User: The target is a bacterial NYN domain-containing protein: MESHEYSASAIDLQPIVTAIKETKSSVQQFNTVILYDIENLTLGNKEPQFNFSLTDIIQGIKRYNLVNQIAGQYAYADWSDSRLRKIKNDIQKLGIEPMQIFGFNNHKNAADIQLVIDAIELIHRKPSLEVFAIVSGDGGFSCLAKKLHEYGKVVVGCGYENQTNKILAAVCDYFFRLPDPEAQSQNQASNSTARVERQLKNNS

The starting design is a 77-residue minibinder: SMSPAELRAALYRLSREDARRAAQMALQEMAEPGERFRVEIEERGGRYTITVTDSDGTELIMNARDKAHMAAILANI

A model of the two together, with the target as the first chain:
């Protein structure tokens, strides 16, 4: 029998494995900021949907080894909207700052613009921040991600699988995909059955 | 010990299978008792998808735009 496996792949991986583990065990102070585009999470503001968990989003972002302690969390929305009451307790409990954006004029992009402004300001005001997590699938944040890279920052994206712009997903160093709200509600009886039903609905 | 840059370079030079194995070994060595991890790395069109599946079936999907990006992700897995 052939001996190709011995000659080609006998690399001792343990030094690399040890180096990965040492990166994980690094004591790093508050190096991460999370910026939430609430309107993206609610799938718009006409009929906001609340099928996401801020706790799960935070835990998913924190699974990346380079994310240590979170220095700040900022959630952009019109918090005067009474329908957001459903998540206000979670915002407070999780230490997330509500960044108020009035639904002034046609509301287009106002929250996104403020998020970008704040992110750029944080680059300069808190240069020790290493990781910027952007919770949105909106392609408009691709420019922010590229600018953050110019300043040497790591970008974590988080958004719904079927609602995330492909360019944004490609430029982020890490992207945590949230399950589609319909997939979450189907009891996961069968992947093939659930997937067919979801595809037909999304196409209509 | 390796600097972060040296680690990324070392991961970059590995074959995809060796990079997958190194990441899986690291996750498994850092795991809590009873946790099992499986790492898959797929390449398509010069882009890479890294999927980490735990014993509960939870999947964490990481998308890399190129091999250098994949190495950076694996360095911090």
């Amino acid at each position: 029998m052939e001996s190709h496996e011995y000659s080609a792949s006998a690399i001792d991986l343990q030094p690399i494995v040890t180096a990965i583990k040492e990166t994980k065990s690094s004591v790093q102070q508050f190096n991460t900021v999370i910026l939430y585009d609430i309107e993206n999470l609610t799938l718009g503001n006409k009929e906001p949907q609340f099928n996401f968990s801020l706790t799960d989003i935070i835990q998913g972002i924190k699974r990346y080894n380079l994310v240590n302690q979170i220095a700040g969390q900022y959630a952009y929305a019109d918090w005067s909207d009474s329908r957001l009451r459903k998540i206000k307790n979670d915002i407070q409990k999780l230490g997330i700052e509500p960044m108020q954006i009035f639904g002034f004029n046609n509301h287009k992009n106002a929250a996104d613009i403020q998020l970008v402004i704040d992110a750029i300001e944080l680059i300069h005001r808190k240069p020790s921040l290493e990781v910027f997590a952007i919770v949105s699938g909106d392609g408009g944040f691709s420019c922010l991600a590229k600018k953050l890279h110019e300043y040497g920052k790591v970008v974590v994206g988080c958004g719904y699988e079927n609602q995330t712009n492909k360019i944004l997903a490609a430029v982020c160093d890490y992207f945590f995909r949230l399950p589609d709200p319909e997939a979450q509600s189907q009891n996961q009886a069968s992947n093939s059955t659930a997937r067919v039903e979801r595809q037909l609905k999304n196409n209509s | 010990s390796m600097s972060p840059a040296e680690l990324r370079a070392a991961l970059y030079r590995l074959s995809r299978e060796d990079a997958r194995r190194a990441a899986q070994m690291a996750l498994q060595e850092m795991a809590e008792p009873g946790e099992r991890f499986r790492v898959e790395i797929e390449e398509r069109g010069g882009r890479y998808t890294i999927t980490v599946t735990d014993s509960d079936g939870t999947e964490l999907i990481m998308n890399a735009r190129d091999k250098a990006h994949m190495a950076a992700i694996l360095a911090n897995i």

How does it sit on the target?

Advisor: All structures and effects on binding here are a prediction model's plausible guesses, not measurements. The binder's first two helices cover a largely nonpolar target helix. Binder L7, A10, L11 and L14 gather around target I16, binder M25 and A26 cover target L13, V17 and I20, and binder E29 forms a salt bridge with target K21. On the binder's third strand, L60 rests against target R63, Y64 and F176. This design is our initial baseline.

User: What does A10V/N76T do?

Advisor: It is predicted to be harmless but no improvement, so the baseline stays. In the first helix, valine touches target I16 just as alanine does. In the third, threonine keeps a backbone hydrogen bond with target N65 but gives up contact with L66.

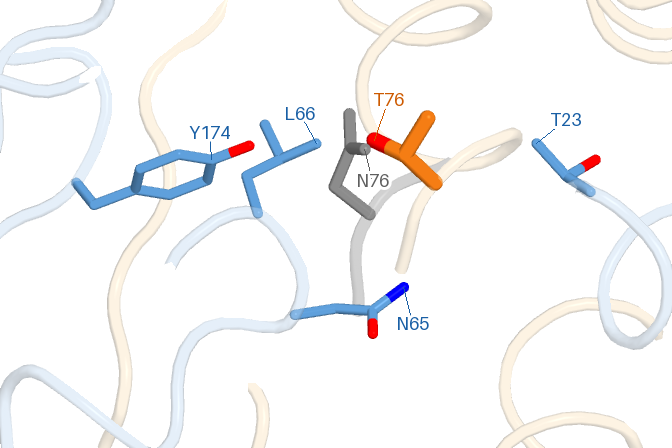
N76T near target N65 and L66, with the old side chain gray, the new one orange and target residues blue. Throughout, dashed lines are the polar contacts of just the one model drawn; some don't hold up in repeat predictions, and the text doesn't count them.

User: What about M25A/A26V, in the second helix?

Advisor: This step outperforms in silico and becomes the baseline. Shortening residue 25 gives up target L13 while keeping V17. At position 26, alanine reaches only target I20, whereas valine also meets V17 and K21. The branched side chain may fill the space between the helices better, though this step alone cannot separate the edits.

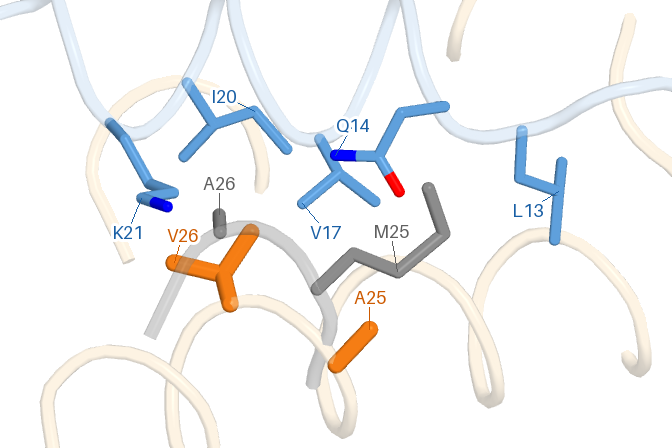
M25A/A26V beside target L13, V17, I20 and K21.

User: And V26A on its own?

Advisor: It is inferior by the score, so V26 stays. Alanine falls back to touching only target I20, and binder L11 loses its own contact with that residue. Because A25 is unchanged, this isolates a benefit of valine, probably its broader nonpolar contact.

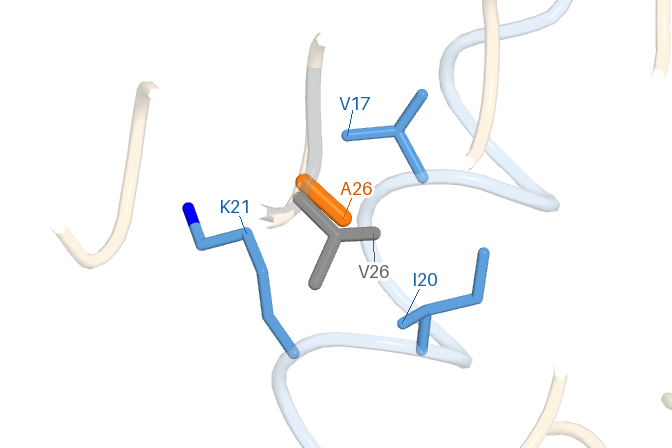
V26A beside target V17, I20 and K21, with the old binder laid onto the new pose.

User: How does S3T/V26A fare?

Advisor: The pair underperforms in silico and is dropped. Binder residue 3, in the opening loop, has no lasting target contact as serine or threonine. Alanine again loses target V17 and K21, which is likely enough to explain the result.

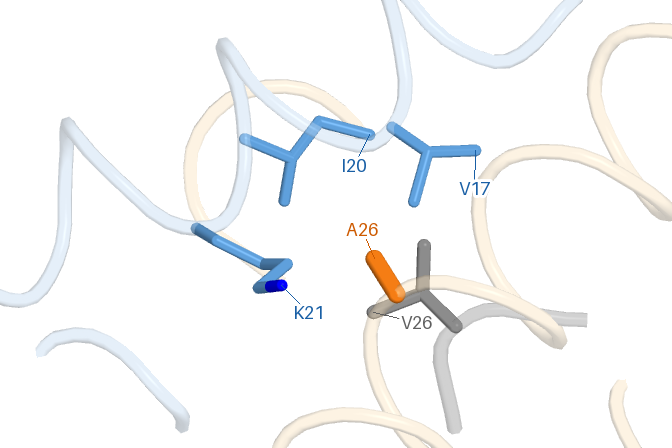
V26A with target V17, I20 and K21.

User: What happens with E29D/L60Y?

Advisor: It is predicted to be harmful, and the baseline holds. The shorter aspartate keeps the salt bridge to target K21. Tyrosine retains leucine's partners, reaches target G60 and hydrogen bonds to R63. Elsewhere, binder R21 leaves target L13, and binder D56 loses a salt bridge to target R198. Added local contacts need not improve the whole interface, and neither edit can be blamed alone.

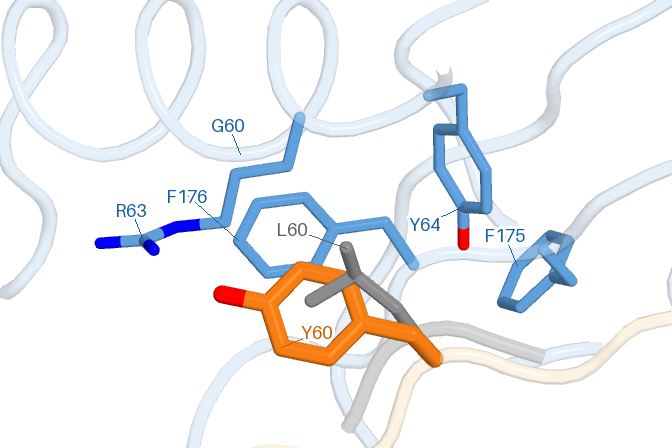
L60Y among target G60, R63, Y64 and F176.

User: And L7K, in the first helix?

Advisor: It underperforms in silico, so leucine stays. Leucine lies against target A19 and I20, while lysine meets I16 and A19 in a shifted pose. A charged side chain is presumably a poor match for this nonpolar patch.

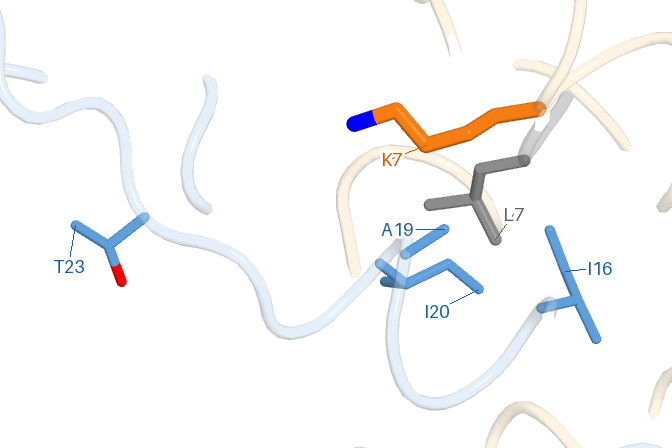
L7K near target I16, A19 and I20.

User: What does E59W do on the third strand?

Advisor: It is predicted to be very harmful and is not kept. Binder E59 lies along target R177, joined to it by a backbone hydrogen bond and a salt bridge. With tryptophan, the binder cannot be placed reliably, so there are no new contacts to interpret. Lost charge and added bulk are both possible causes.

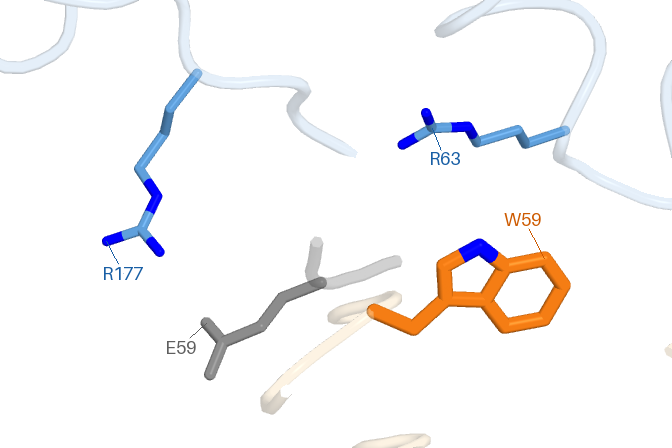
E59W with target R63 and R177.

User: How about E59I?

Advisor: That is inferior by the score, and E59 remains. Isoleucine only grazes target F176, losing the links to R177. Glutamate does sit near the like-charged target E161, but its pairing with arginine appears to outweigh any repulsion.

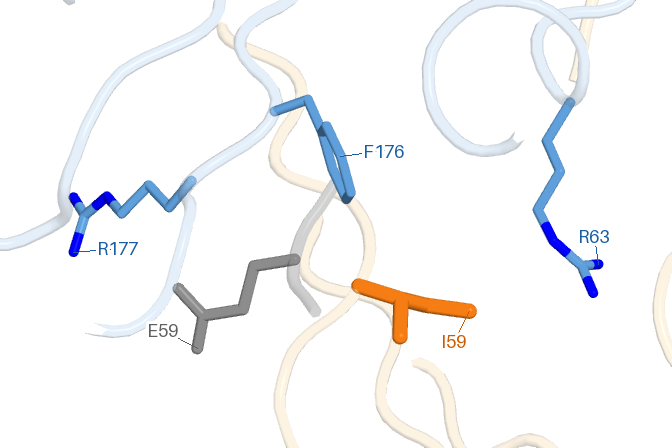
E59I near target F176 and R177.

User: What about N63W, further along that strand?

Advisor: It underperforms badly in silico, leaving the baseline unchanged. Binder N63 hydrogen bonds to the backbone of target A169 and C172, and its own backbone pairs with target D173. Tryptophan merely brushes target R198, the binder shifts, and its E59 loses the backbone bond to target R177. A large ring probably cannot replace the small amide's bonding geometry.

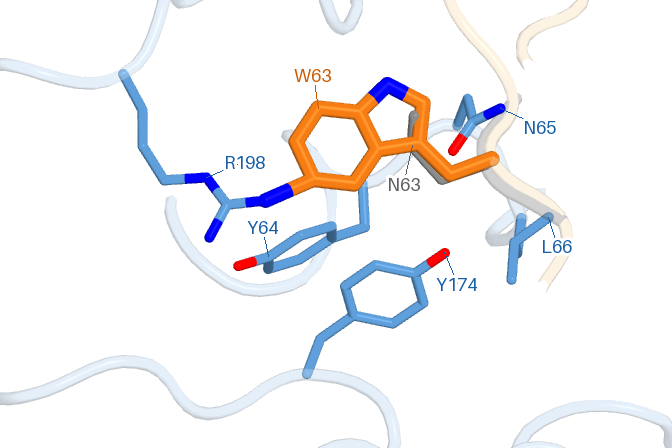
N63W with target Y64, Y174 and R198, the old binder overlaid on the new pose.

User: And T58E?

Advisor: It is far inferior by the score and is discarded. On the third strand, threonine touches target F176 and hydrogen bonds to R195. Glutamate yields no trustworthy placement. A longer, charged side chain may fit poorly beside the aromatic ring, but no new contacts are available to confirm that.

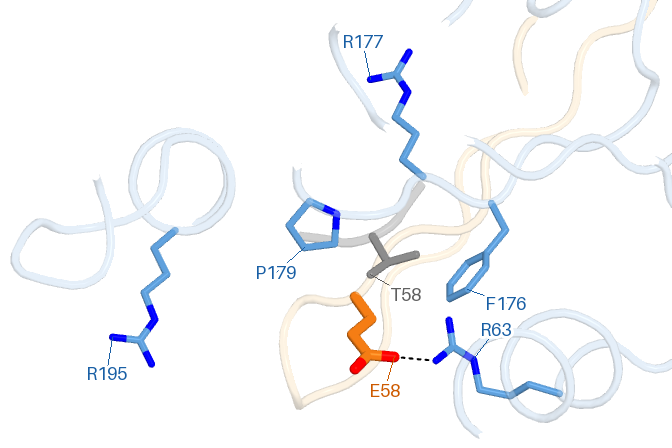
T58E near target F176, R177 and R195.

User: What does F37K do on the first strand?

Advisor: It is predicted to be very helpful and becomes the baseline. Phenylalanine leans on target R63, whereas lysine hydrogen bonds to target Y64. Binder D54 gains a salt bridge to target R63, and binder E29 a hydrogen bond to target Q14, although binder L11 and R21 lose helix contacts. Removing the ring plausibly lets a polar network form around the target's arginine and tyrosine.

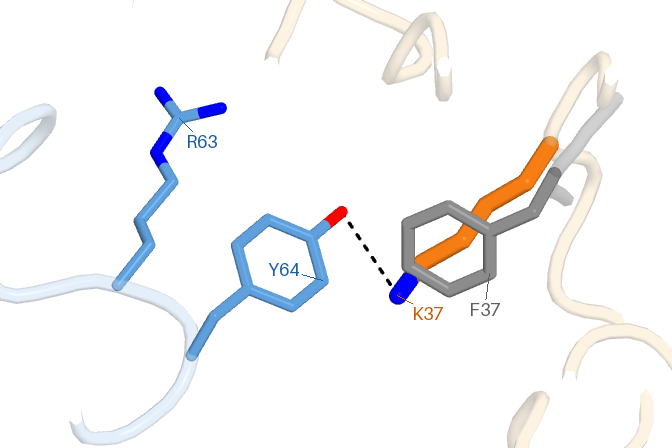
F37K beside target R63 and Y64.

User: How does N63R fare on this baseline?

Advisor: It underperforms by a wide margin in silico, so asparagine stays. The hydrogen bonds to target A169, A170, C172 and D173 disappear, and arginine ends up near the like-charged target R177. The pose shifts, and binder K37 loses target Y64. As with tryptophan, losing the amide's bonds is the likely problem, perhaps compounded here by repulsion.

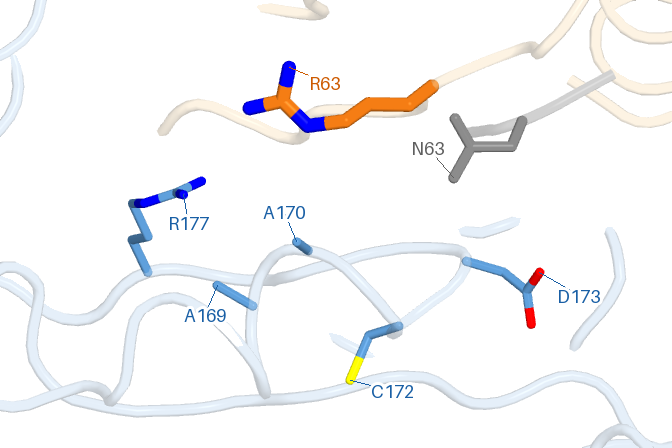
N63R with target A169, A170, C172, D173 and R177.

User: What about A25M?

Advisor: Restoring methionine is predicted to be harmless, with no real gain, so the baseline keeps A25. Methionine adds target L13 to the existing V17 contact. This tolerance suggests that valine supplies the benefit of the earlier M25A/A26V step.

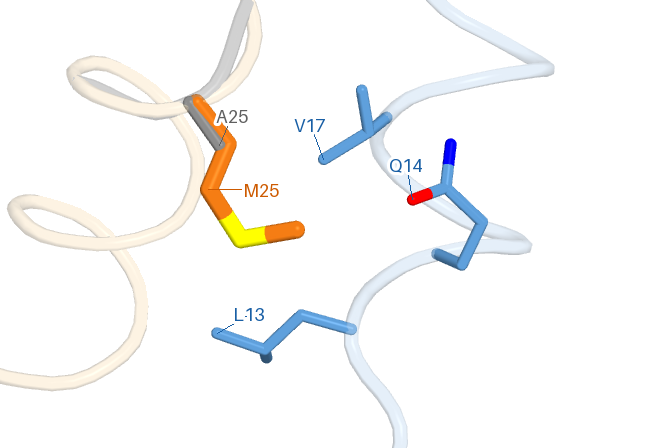
A25M beside target L13, Q14 and V17.

User: And A25I/E59V?

Advisor: This step is far inferior by the score and is not carried forward. Isoleucine touches target V17 as alanine does. Valine still contacts target R177, but without the salt bridge or backbone bond, and binder K37 and D54 lose their hydrogen bonds to target Y64. The other edits at 59 make valine the likelier cause, though it is not isolated here.

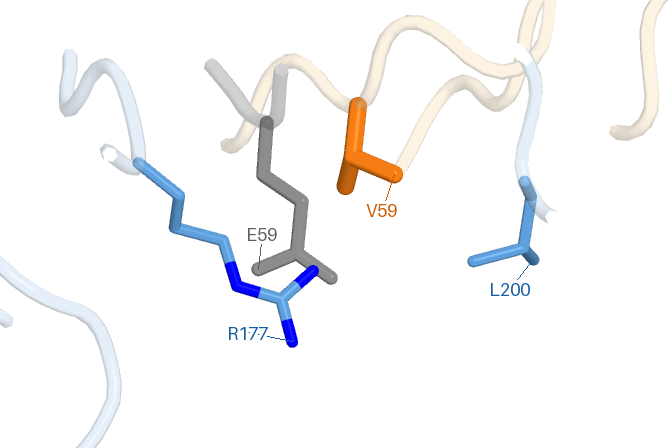
E59V near target R177 and L200.

User: What happens with V26W/E59D?

Advisor: The pair is predicted to be very harmful, and the baseline stands. No dependable pose emerges. Tryptophan may crowd the space valine occupies against target V17 and I20, while aspartate keeps the charge but may fall short of target R177. Either or both could be responsible.

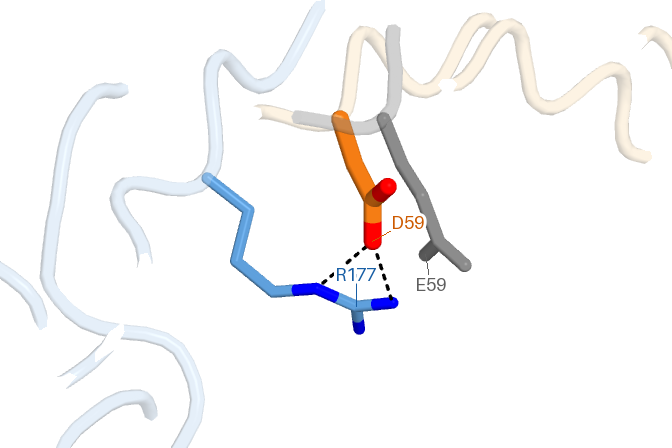
E59D beside target R177.

User: How about N63S?

Advisor: It underperforms severely in silico, so N63 is retained. The binder moves, and serine makes only glancing contact with target D173 and L200 in place of asparagine's hydrogen bonds. Since a small polar residue also fares badly, bulk alone cannot explain this position. The amide's reach and bonding pattern seem to matter.

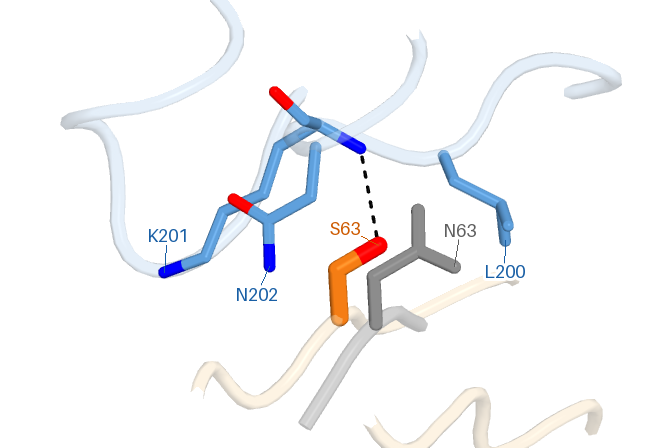
N63S with target L200, K201 and N202, the old binder superimposed on the new pose.

User: What does S3T/A19S do?

Advisor: It is superior by the score and becomes the baseline. Neither binder position, 3 in the loop or 19 in the second helix, holds a steady target contact before or after. Elsewhere, binder L11, L27 and M30 gain target I16, Y64 and K24 respectively, while binder M2 and E29 lose some contacts. The effect may be indirect, but the contacts do not explain it or single out either edit.

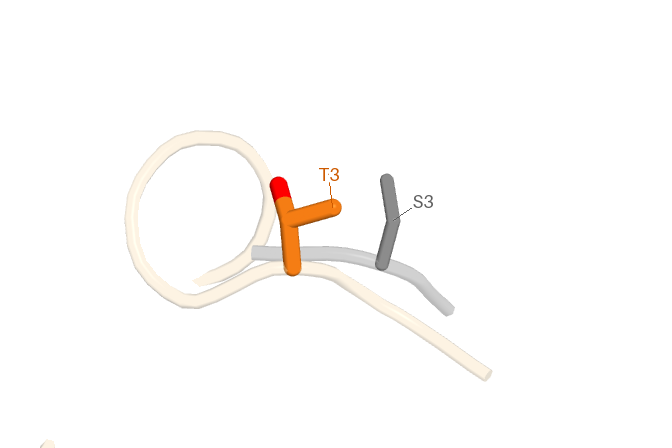
S3T, with no target residue close enough to be drawn.

User: And L7W/E59M?

Advisor: It is predicted to be very harmful and is dropped. Tryptophan keeps target A19 but loses I20. Methionine preserves the backbone bond to target R177 without the salt bridge or side-chain packing. The pose shifts, and binder L27 and K37 both lose target Y64. Other replacements at both positions also underperform, so both edits may contribute.

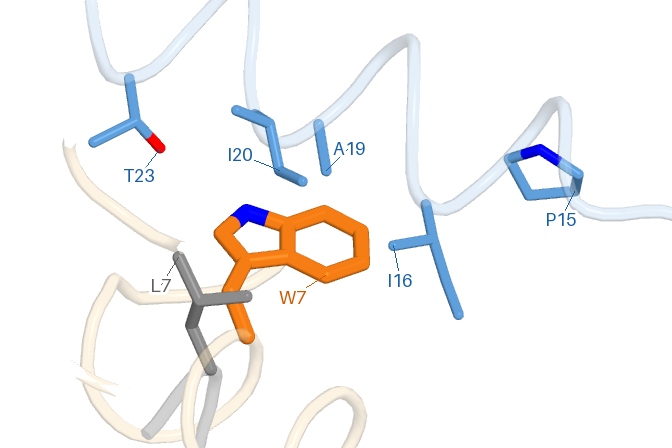
L7W near target I16, A19, I20 and T23.

User: Which design comes out best overall?

Advisor: The baseline carrying S3T/A19S/M25A/A26V/F37K, which far outperforms the start in silico and has a confidently predicted interface. Its sequence is: SMTPAELRAALYRLSREDSRRAAQAVLQEMAEPGERKRVEIEERGGRYTITVTDSDGTELIMNARDKAHMAAILANI

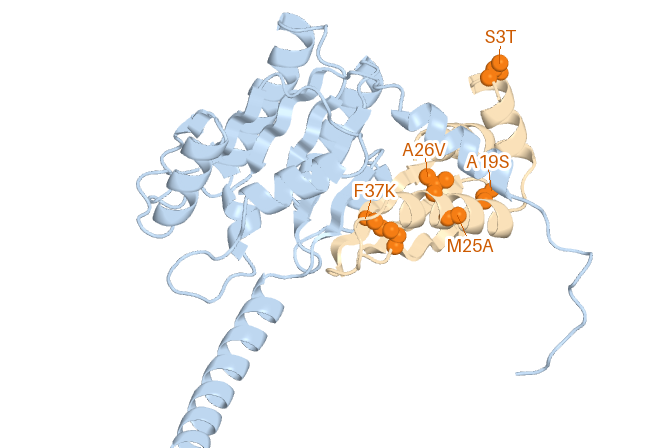
The whole final complex, with the target pale blue, the binder pale orange and side chains that differ from the start as orange spheres.

User: So what does this target want from a binder?

Advisor: The predictions favor a binder strand paired with the target's strand, with backbone bonds from binder E59, I61 and N63 to target R177, F175 and D173. They prefer glutamate at 59 to meet the arginine and asparagine at 63 to bond with the target backbone. Binder T58 and L60 supply the neighboring packing.

Against the target helix, they favor moderately sized nonpolar side chains: leucine at binder position 7 and valine at 26, with either alanine or methionine at 25. Near target R63 and Y64, they favor lysine over phenylalanine at binder position 37, alongside the acidic binder D54 and D56.

They argue against lysine at 7, shrinking 26 to alanine, glutamate at 58, nonpolar replacements at 59, and trading the asparagine at 63 for a larger or smaller side chain.